# Fitting a helical minibinder to USG-1

The chemical problem at this site is a mixed surface: charged side chains, small helical residues, aromatic rings and exposed loop backbone lie close together. A binder has to cover the nonpolar parts without stranding polar groups away from water.

The target is the USG-1 protein homolog (usg) of Azotobacter vinelandii: MSPAIDIAIVGATGTVGAAIVEILEERDFPVGQLHLLASPASAGKSVSFKGRNLRVKSIEAFDFAQVRLVFFAAGQAVTRQYASQARAAGCMLVDLSGALPLQQAPRVVAEVNPQVLEKLEAPCQVTSPASQVVALALALAPLRPLVRWRHLGVTACLPVSSLGREGVAELARQTTELLNGRPPKPRFFDRQIAFNLLGRVGDSDTAGHTGLERRLVEESRQVLDAPELKISVTCLMAPVFFGDSLSLAVQASQAIDPSAVRAALERAPGLELIEPDDCPTVIGDAVGQDVAYVGRVRTGVDDACELDLWIASDNVRKGSALNAVQLAELLIKQGR

The starting design is a 97-residue minibinder: SEDQVMELFYMALRIWFIAFRLMRQGDKEGAIKKLERAKKIFEEIKRLNPDDPEIKELVKKIDELIEEVKRGDPNALEKVEELLTELFEILYELMES

Co-folded model of the target and the binder:
């Protein structure tokens, strides 16, 4: 008899929250009572779980003493507003928003730094990092023993689903407008995203970096246990519905052996190495999968100390909901 | 409402791409499961738009596709791709109304 655990999912009607519900069912997670929480505007909707219809409740009246585990799959503001109530009620927290401080709720990728969970004091608080950090950590962690890194360059091509359903709706709307000979009418973005690239996601600070770019730097350092690693990040919005695509450039202090790199990637958990003559794509390979895909592994054109590679990953599943459920599985295994 | 239809279309689009990939990988049972989920979403869109003959015909085509996948029809993958074009055409029409 498996011990069941009572769970709340905050943001249950959003893309990631719905994926958490789906993954809990697929993996036969030992769910006791499942409470689906959302804003009052979303309350009353029905969600299927194991053949039963569950009603979405308003988070405003919810008593967190009813559950042991809370997934925060809404925005940062929601986590900031409700996380201390859940913590005071003794809940384990798996936050996906990144609102909780790195020291309080460390960023964990299940295949990369799971040992961090063993050191947490109860009630445990953990963050599933940004989906791009999940993807890059899966590819880079196996390479850490091979060379000493000096610098990491990241270009992250974000899908519009990273901004939620409004981003997806606007890409769809603008695409159909353009294909039917109409001028696109931006509503969610400040300009055309269909058939375009936007070289910035979110507002820049006075030094020119966005919050997301700074988040990727901080989270990558923690997950890779590389606090002194210099990291440069550009996040752009691509006209793609689902899936993160990343270009990574690693600068090492010594020449890199491509054969050793490929061997490490072939053995890496949570990762699939694509054939040398191919490049992974989000639609062709990654969307709906439990692994990230890596390809185009090569040294620099004129620099044997540089390693370049490409990643495709499902930002909703592996990059978010699946990693979060895997963290919950690890916490349950510890008897928490 | 238009927002509700767009949300349902978003869900179906993601599921459709997953079904396509599962068929390419030879995971017939997984693909059928995803196509059945997509069908349920389009049945809800049909309920919200009961007089739209194109949505009704799409649901019928999804039923036919599921049966083709079950019997291992070698052309089923191409038909999944063809129906994607139809999904975008229906989205355009819903945005017009």
């Amino acid at each position: 008899m498996s011990p069941a655990i009572d769970i709340a999912i905050v943001g249950a009607t959003g893309t990631v929250g719905a994926a958490i519900v789906e993954i809990l069912e697929e993996r036969d997670f030992p769910v006791g009572q499942l409470h689906l929480l959302a804003s009052p505007a979303s309350a009353g909707k029905s969600v299927s779980f194991k053949g039963r219809n569950l009603r979405v409740k308003s988070i405003e009246a919810f008593d967190f003493a009813q559950v042991r585990l809370v997934f925060f799959a809404a925005g940062q503001a929601v986590t900031r507003q409700y996380a201390s109530q859940a913590r005071a009620a003794g809940c384990m927290l798996v936050d996906l928003s990144g609102a909780l401080p790195l020291q309080q709720a460390p960023r964990v990728v299940a295949e990369v730094n799971p040992q961090v969970l063993e050191k947490l004091e109860a009630p445990c608080q953990v963050t599933s990092p940004a989906s791009q950090v999940v993807a890059l950590a899966l590819a880079l962690a196996p390479l850490r023993p091979l060379v000493r890194w000096r610098h990491l360059g990241v270009t992250a091509c974000l899908p519009v689903s990273s901004l939620g359903r409004e981003g997806v709706a606007e890409l769809a709307r603008q695409t159909t407008e353009l294909l039917n000979g109409r001028p696109p009418k931006p509503r969610f973005f400040d300009r055309q995203i269909a058939f375009n690239l936007l070289g910035r996601v979110g507002d820049s600070d006075t030094a020119g970096h966005t919050g997301l770019e700074r988040r990727l730097v901080e989270e990558s350092r923690q997950v890779l246990d590389a606090p002194e690693l210099k990291i440069s990040v550009t996040c752009l919005m691509a006209p793609v519905f689902f899936g993160d695509s990343l270009s990574l450039a690693v600068q090492a202090s010594q020449a890199i052996d491509p054969s050793a790199v490929r061997a490490a990637l072939e053995r890496a958990p949570g990762l699939e190495l694509i054939e040398p003559d191919d490049c992974p794509t989000v639609i062709g390979d990654a969307v709906g999968q439990d692994v990230a895909y890596v390809g185009r592994v090569r040294t620099g054109v004129d620099d044997a100390c540089e390693l370049d590679l490409w990643i495709a990953s499902d930002n909703v599943r592996k990059g978010s909901a699946l990693n979060a459920v895997q963290l919950a599985e690890l916490l349950i295994k510890q008897g928490r | 409402s238009e927002d509700q239809v767009m949300e349902l279309f978003y869900m179906a689009l993601r599921i459709w791409f997953i079904a396509f990939r599962l068929m390419r990988q030879g995971d017939k049972e997984g693909a059928i499961k995803k196509l059945e989920r997509a069908k349920k979403i389009f049945e809800e869109i049909k309920r919200l738009n009961p007089d739209d003959p194109e949505i009704k015909e799409l649901v019928k085509k999804i039923d036919e596709l599921i049966e083709e996948v079950k019997r291992g029809d070698p052309n089923a993958l191409e038909k999944v791709e063809e129906l994607l074009t139809e999904l975008f055409e229906i989205l355009y029409e819903l945005m017009e109304s």

Every structure and binding outcome here comes from computation rather than experiment. Each step makes replacements in the reference, the best design so far. Target residues are marked as such, and all others belong to the binder.

## Helix 1 and its neighbouring helices

Problem 1. Is there any binding benefit from R21Y+R37K+E96W?

Solution. No benefit and no harm are predicted. Aromatic rings replace charges in helix 1 and the tail, while helix 2 keeps a positive charge at 37. Neither this variant nor the start can be placed reliably on the target, and the start remains the reference.

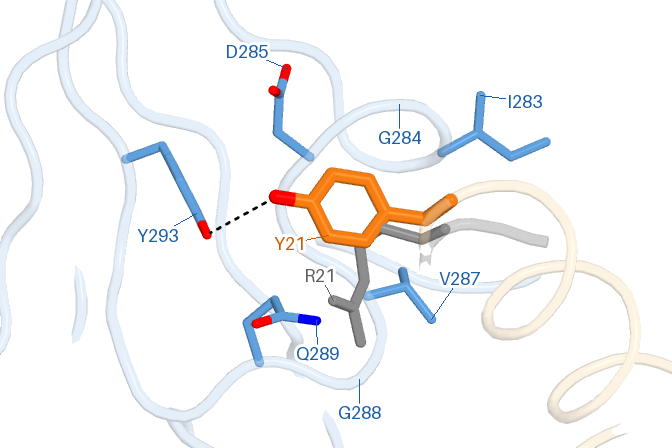
R21Y is shown with the old side chain gray and the new one orange, near target residues in blue, including I283, V287 and Q289. Only one of the repeated predictions is pictured each time, with dashes for its possible hydrogen bonds; some don't hold up in repeat predictions, and the text doesn't count them.

Problem 2. Would M6W+M11R+R37E hurt how this binder sticks to the target?

Solution. No, it is predicted to help slightly. Helix 1 trades methionines for an indole ring and a positive charge, and position 37 reverses its charge. The placement stays uncertain, so contacts cannot explain the gain. All three replacements are kept.

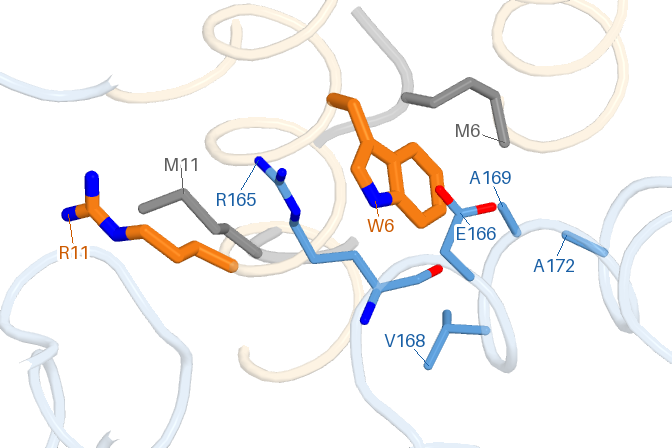
M6W+M11R is shown with target R165, E166, V168, A169 and A172.

Problem 3. Does E7T+Y10H+Y92L make the binder less effective?

Solution. Yes, modelled binding is weaker. An acid and two tyrosines give way to smaller side chains, but without a dependable pose the cause is unknown. The reference stands.

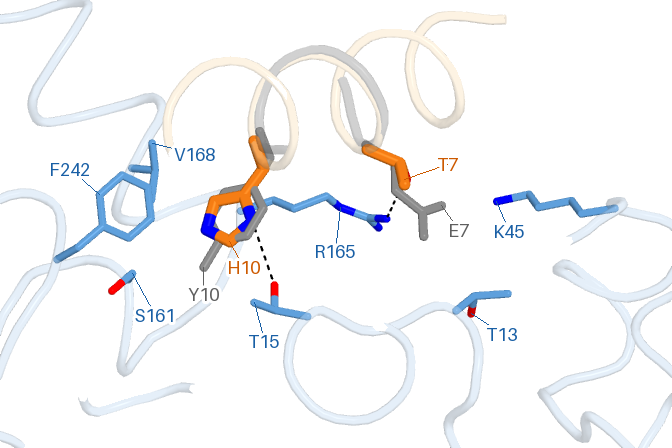
Y10H+E7T is shown with target residues including T15, R165 and F242.

Problem 4. Does binding gain anything from W6M+L83F?

Solution. Nothing: the pair is a predicted liability and is dropped. Methionine returns to position 6 and helix 4 gains a ring. The docking is still unresolved, and neither replacement can be blamed alone.

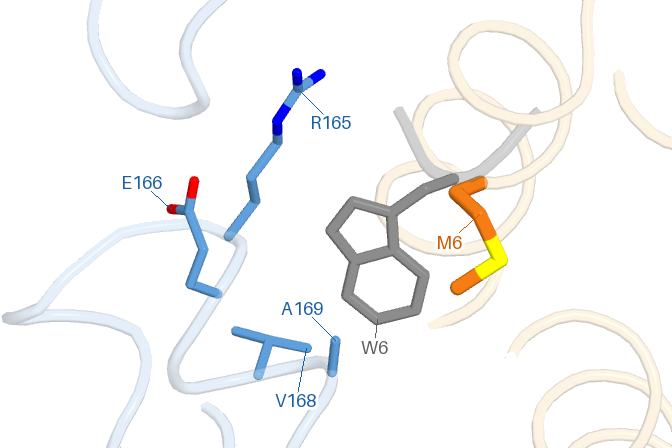
W6M is shown with target R165, E166, V168 and A169.

Problem 5. Would W6L+I90L+L91I hurt the binder's hold?

Solution. No, it is predicted to help greatly, and this becomes the reference. A credible pose emerges, with L6 against target R165 and E166, probably using the hydrocarbon stems of those charged side chains. In helix 4, I91 only grazes target A172, and L90 has no lasting contact. The credit cannot be divided among the three.

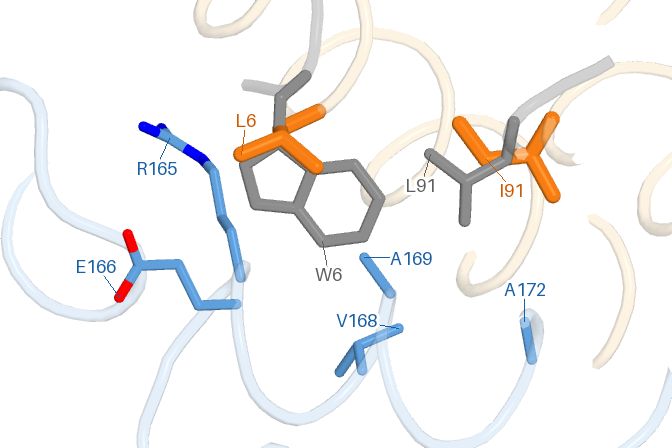
W6L+L91I is shown with target residues including R165, E166 and A172.

Problem 6. Does L6M+D51S render the binder less effective?

Solution. No, it is computed to be about equally effective. The longer M6 keeps target R165 and E166 and reaches target A169, while loop residue S51 stays out of the interface. E89 gains a hydrogen bond to target N180 and Y92 meets target R182, but D3 nears the like-charged target E166, perhaps offsetting these additions. The reference is unchanged.

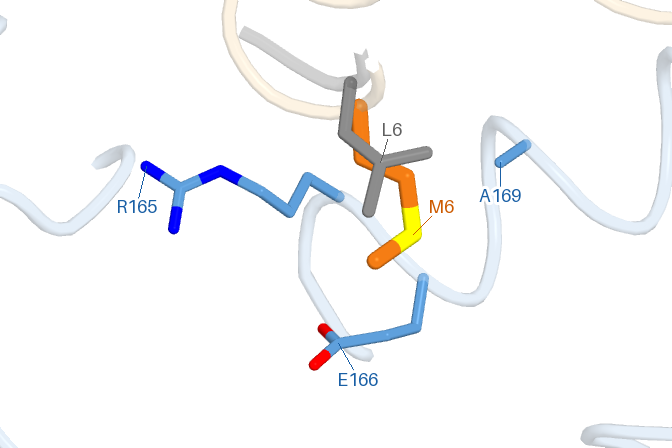
L6M is shown with target R165, E166 and A169.

## The target loop around V287 and the face of binder helix 4

Problem 7. Is there any binding benefit from R21I?

Solution. None. It is a predicted liability, so R21 stays. Arginine lies against target G284 and Q289 and hydrogen-bonds to the backbone of target V287. Isoleucine touches target I283 and V287, but its side chain has no donor, which probably explains the loss. Contacts also shift elsewhere, with F9 leaving target V168 and F88 leaving target T175.

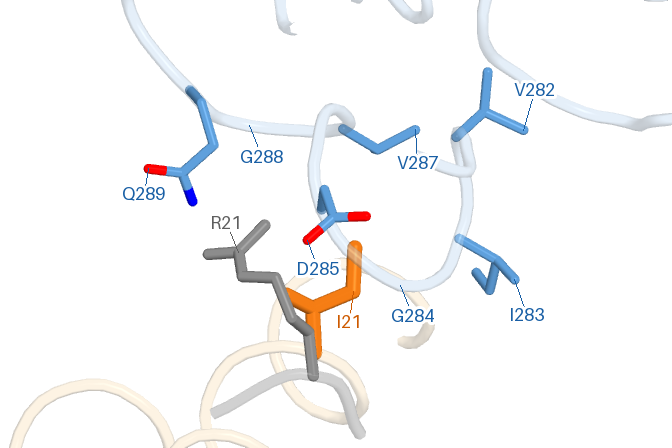
R21I is shown with target residues including I283, G284, V287 and Q289.

Problem 8. Would T85W hurt how the binder sticks?

Solution. No, the prediction is for no real effect. T85 in helix 4 has no steady partner, whereas tryptophan reaches target L179. Other contacts appear, including a Q25 hydrogen bond to the backbone of target G284, but F9 loses target V168 and A172, and L13 loses target F242. Gains and losses may cancel, and T85 is retained.

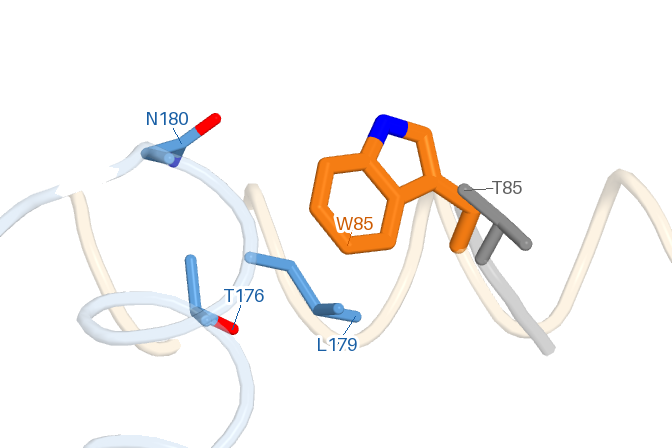
T85W is shown with target T176, L179 and N180.

Problem 9. Does L6M+D51S+I91F make the binder less effective?

Solution. No, it is predicted to be more effective, and all three replacements carry forward. M6 again adds target A169, and S51 makes no steady contact. Where I91 merely brushes target A172, F91 rests on both target A169 and A172. Since L6M+D51S is neutral in step 6, the gain points to I91F. Alanines leave room on a helix surface, and the ring plausibly fills it.

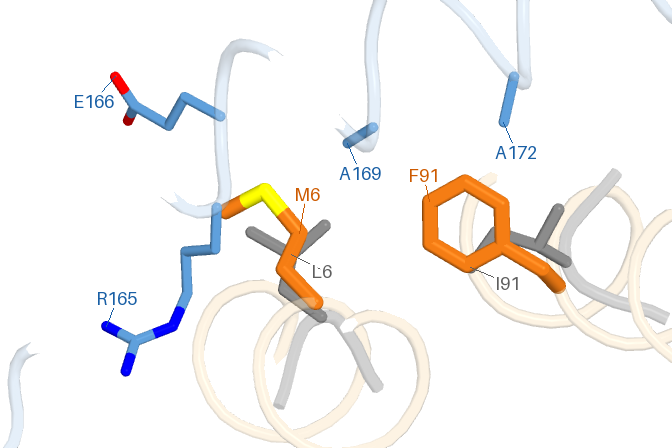
L6M+I91F is shown with target R165, E166, A169 and A172.

Problem 10. Does binding benefit from I45F+D52N?

Solution. Neither benefit nor harm is predicted. The added bulk in helix 2 and the neutralized loop acid fall at positions that do not engage the target before or after. The reference stands.

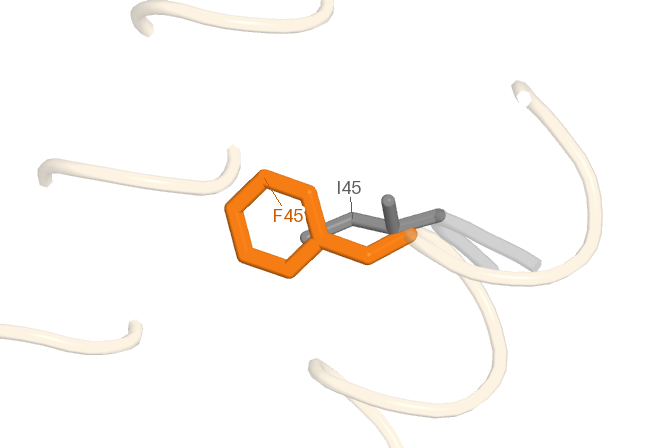
I45F is shown with no target residue close enough to draw.

Problem 11. Would F91V hurt the binder's hold?

Solution. Yes, it is predicted to hurt, and F91 stays. Valine gives up the ring's contact with target A169 and scarcely reaches target A172. Nearby, F88 loses target A172 and Y92 loses target R173. Together with the isoleucine result, this suggests that short branched side chains cannot span the gap.

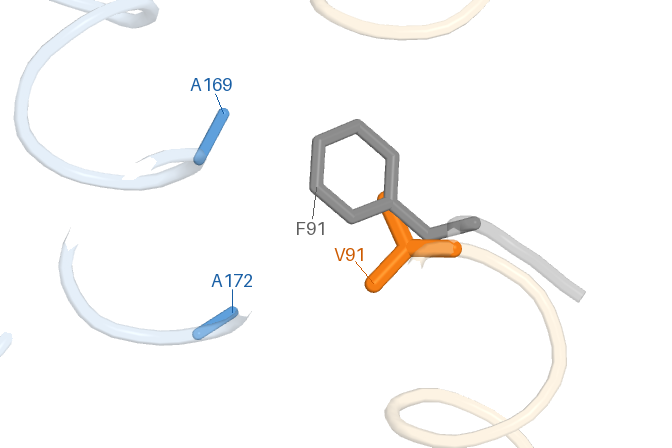
F91V is shown with target A169 and A172.

## The margins of the interface

Problem 12. Does V5L+D52N+L90I render the binder less effective?

Solution. No, it is modelled as slightly more effective and becomes the reference. None of these positions, in helix 1, a loop and helix 4, holds a target contact before or after. The only new encounter puts E96 near the like-charged target E177, so the contacts do not explain the gain.

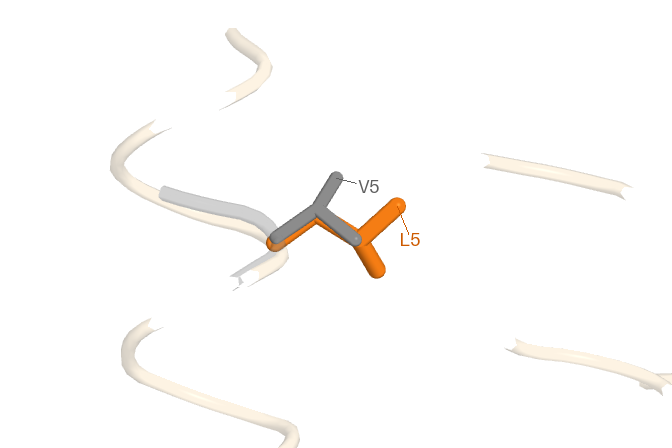
V5L is shown with no target residue close enough to draw.

Problem 13. Is there any binding benefit from Q4E?

Solution. No benefit or harm is computed, so it is not adopted. Neither the amide nor the acid at this helix 1 position engages the target. E96 moves its salt bridge from target R187 to target R182 and leaves target E177, apparently to little effect.

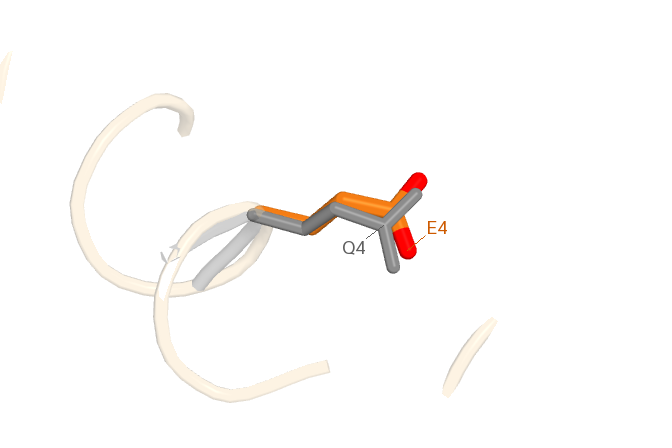
Q4E is shown with no target residue within drawing range.

Problem 14. Would A12F+I45F+N49D hurt how the binder sticks?

Solution. No, little effect is expected, and the reference stands. The new rings in helices 1 and 2 and the new loop acid lack steady target partners, as do the residues they replace. Target R187 swaps its salt bridge from E96 to E2, and Y92 loses its hydrogen bond to target R182.

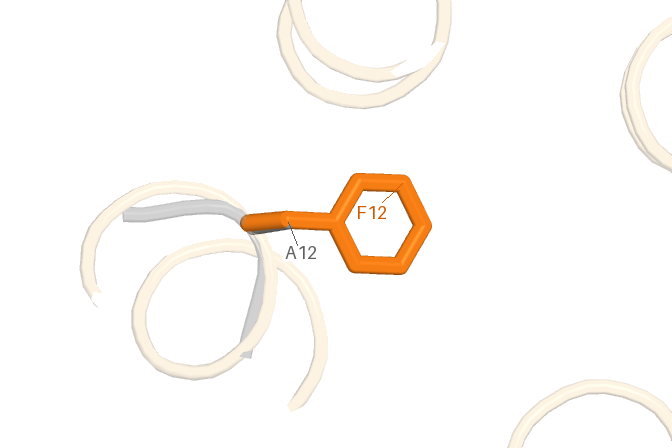
A12F is shown with no target residue close enough to draw.

## Along the length of helix 1

Problem 15. Does F9W+I18W+R21M make the binder less effective?

Solution. Yes, predicted binding is far weaker, and the set is discarded. F9 covers target V168 and A172, while W9 keeps only the alanine. I18 sits on target V287 and G288, while W18 leaves the valine and meets the charged target E22 and R317. M21 keeps target Q289 but loses target G284, D285 and the backbone hydrogen bond. That lost bond echoes step 7, and the bulky indoles may also fit poorly, but no single cause is isolated.

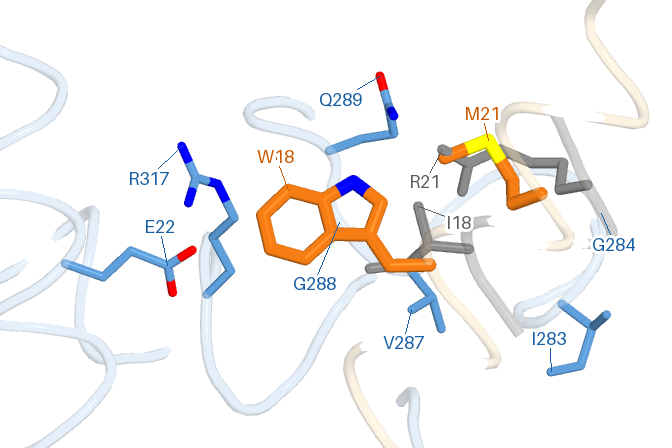
R21M+I18W is shown with target residues including E22, V287, Q289 and R317.

Problem 16. Does binding gain anything from Q4E+E7M?

Solution. Yes, there is a predicted benefit, and both replacements are kept. E7 lies against target R165, and M7 keeps that contact while adding target T15. Q4E makes no steady contact and is neutral alone, so E7M is the likely source. Despite the nearby arginine, this spot seems to favor flexible nonpolar packing over a negative charge.

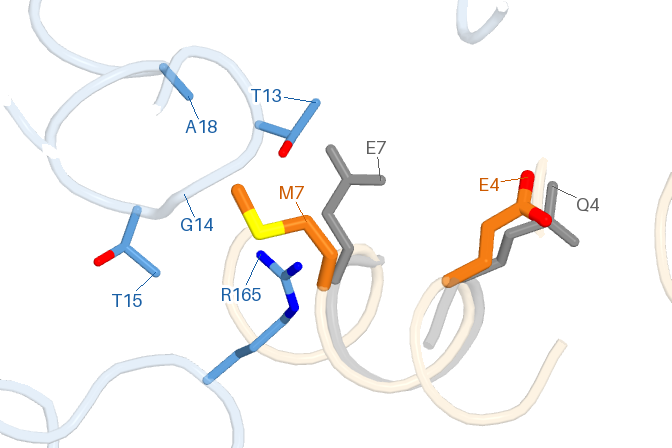
E7M+Q4E is shown with target T13, G14, T15, A18 and R165.

Problem 17. Would M6Q+M7T+R21V hurt the binder's hold?

Solution. Yes, it is predicted to hurt, and the reference stands. Q6 keeps target A169 but loses target R165 and E166. T7 gains a hydrogen bond to target R165 but no longer reaches target T15. V21 touches target I283, G284 and D285 without arginine's bond to the backbone. Reduced packing and the missing donor may both contribute.

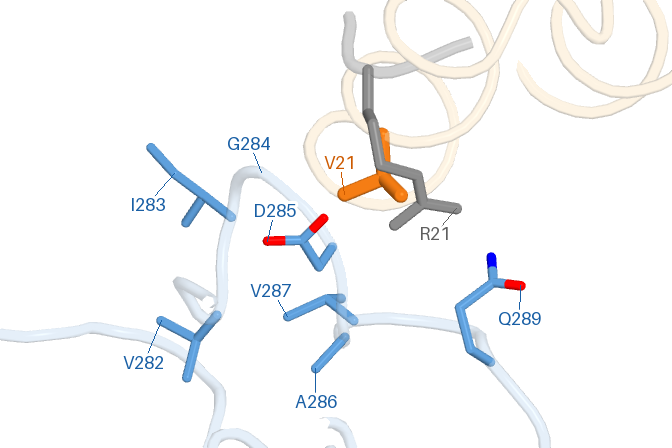
R21V is shown with target residues including I283, G284, D285 and V287.

Problem 18. Does A12F+N49D render the binder less effective?

Solution. No, it is computed to be about equally effective and is not carried forward. Both positions stay out of the interface, as in step 14. F91, which touches only target A169 in the current reference, regains target A172 without a clear benefit.

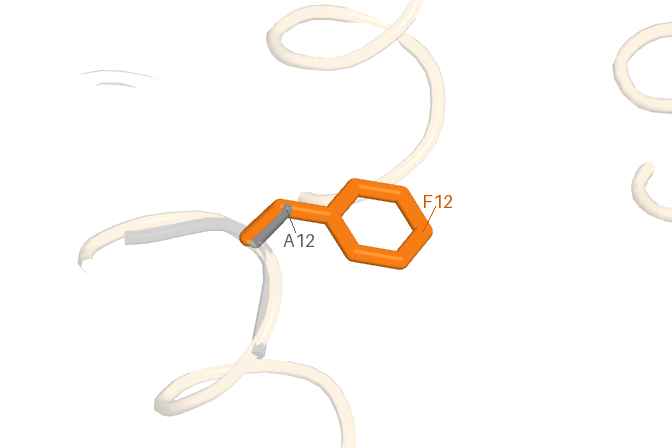
A12F is shown with no target residue within drawing range.

## The whole interface

The best design comes from step 16. It has a confidently modelled interface and is predicted to bind far better than the start. Its net replacements are Q4E+V5L+E7M+M11R+R37E+D51S+D52N+L91F.

Its sequence is: SEDELMMLFYRALRIWFIAFRLMRQGDKEGAIKKLEEAKKIFEEIKRLNPSNPEIKELVKKIDELIEEVKRGDPNALEKVEELLTELFEIFYELMES

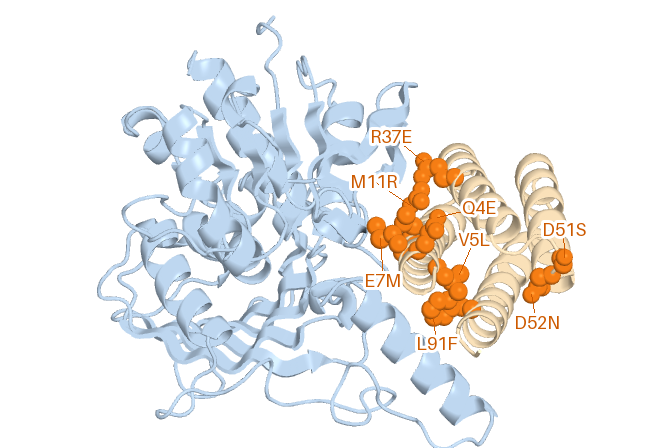
The final complex is shown with the target pale blue, the binder pale orange and the side chains that differ from the start as orange spheres.

The predictions favor nonpolar side chains with enough reach to cover the target helix around R165 to A172: methionine or leucine at 6, methionine at 7 and phenylalanine at 91. At 21 they favor arginine, a long donor that reaches the backbone of target V287.

Other supporting residues are never varied alone, so their roles are inferred from the model. F9, Y10, L13, F17 and F88 cover the nonpolar patch formed by target V168, A172, F241 and F242, and I18 rests on target V287 and G288. Y92 lies along target R173, T176 and E177 and hydrogen-bonds to target R182. Salt bridges join D3 to target K45 and R165, and R14 to target D314.

The predictions argue against a short side chain at 91 or an aliphatic one at 21. Less certainly, because these replacements come in groups, they also disfavor tryptophans at 9 and 18, glutamine at 6, threonine at 7 and loss of the tyrosines at 10 and 92. Extra aromatic bulk at 12, 45 or 85 brings no expected gain.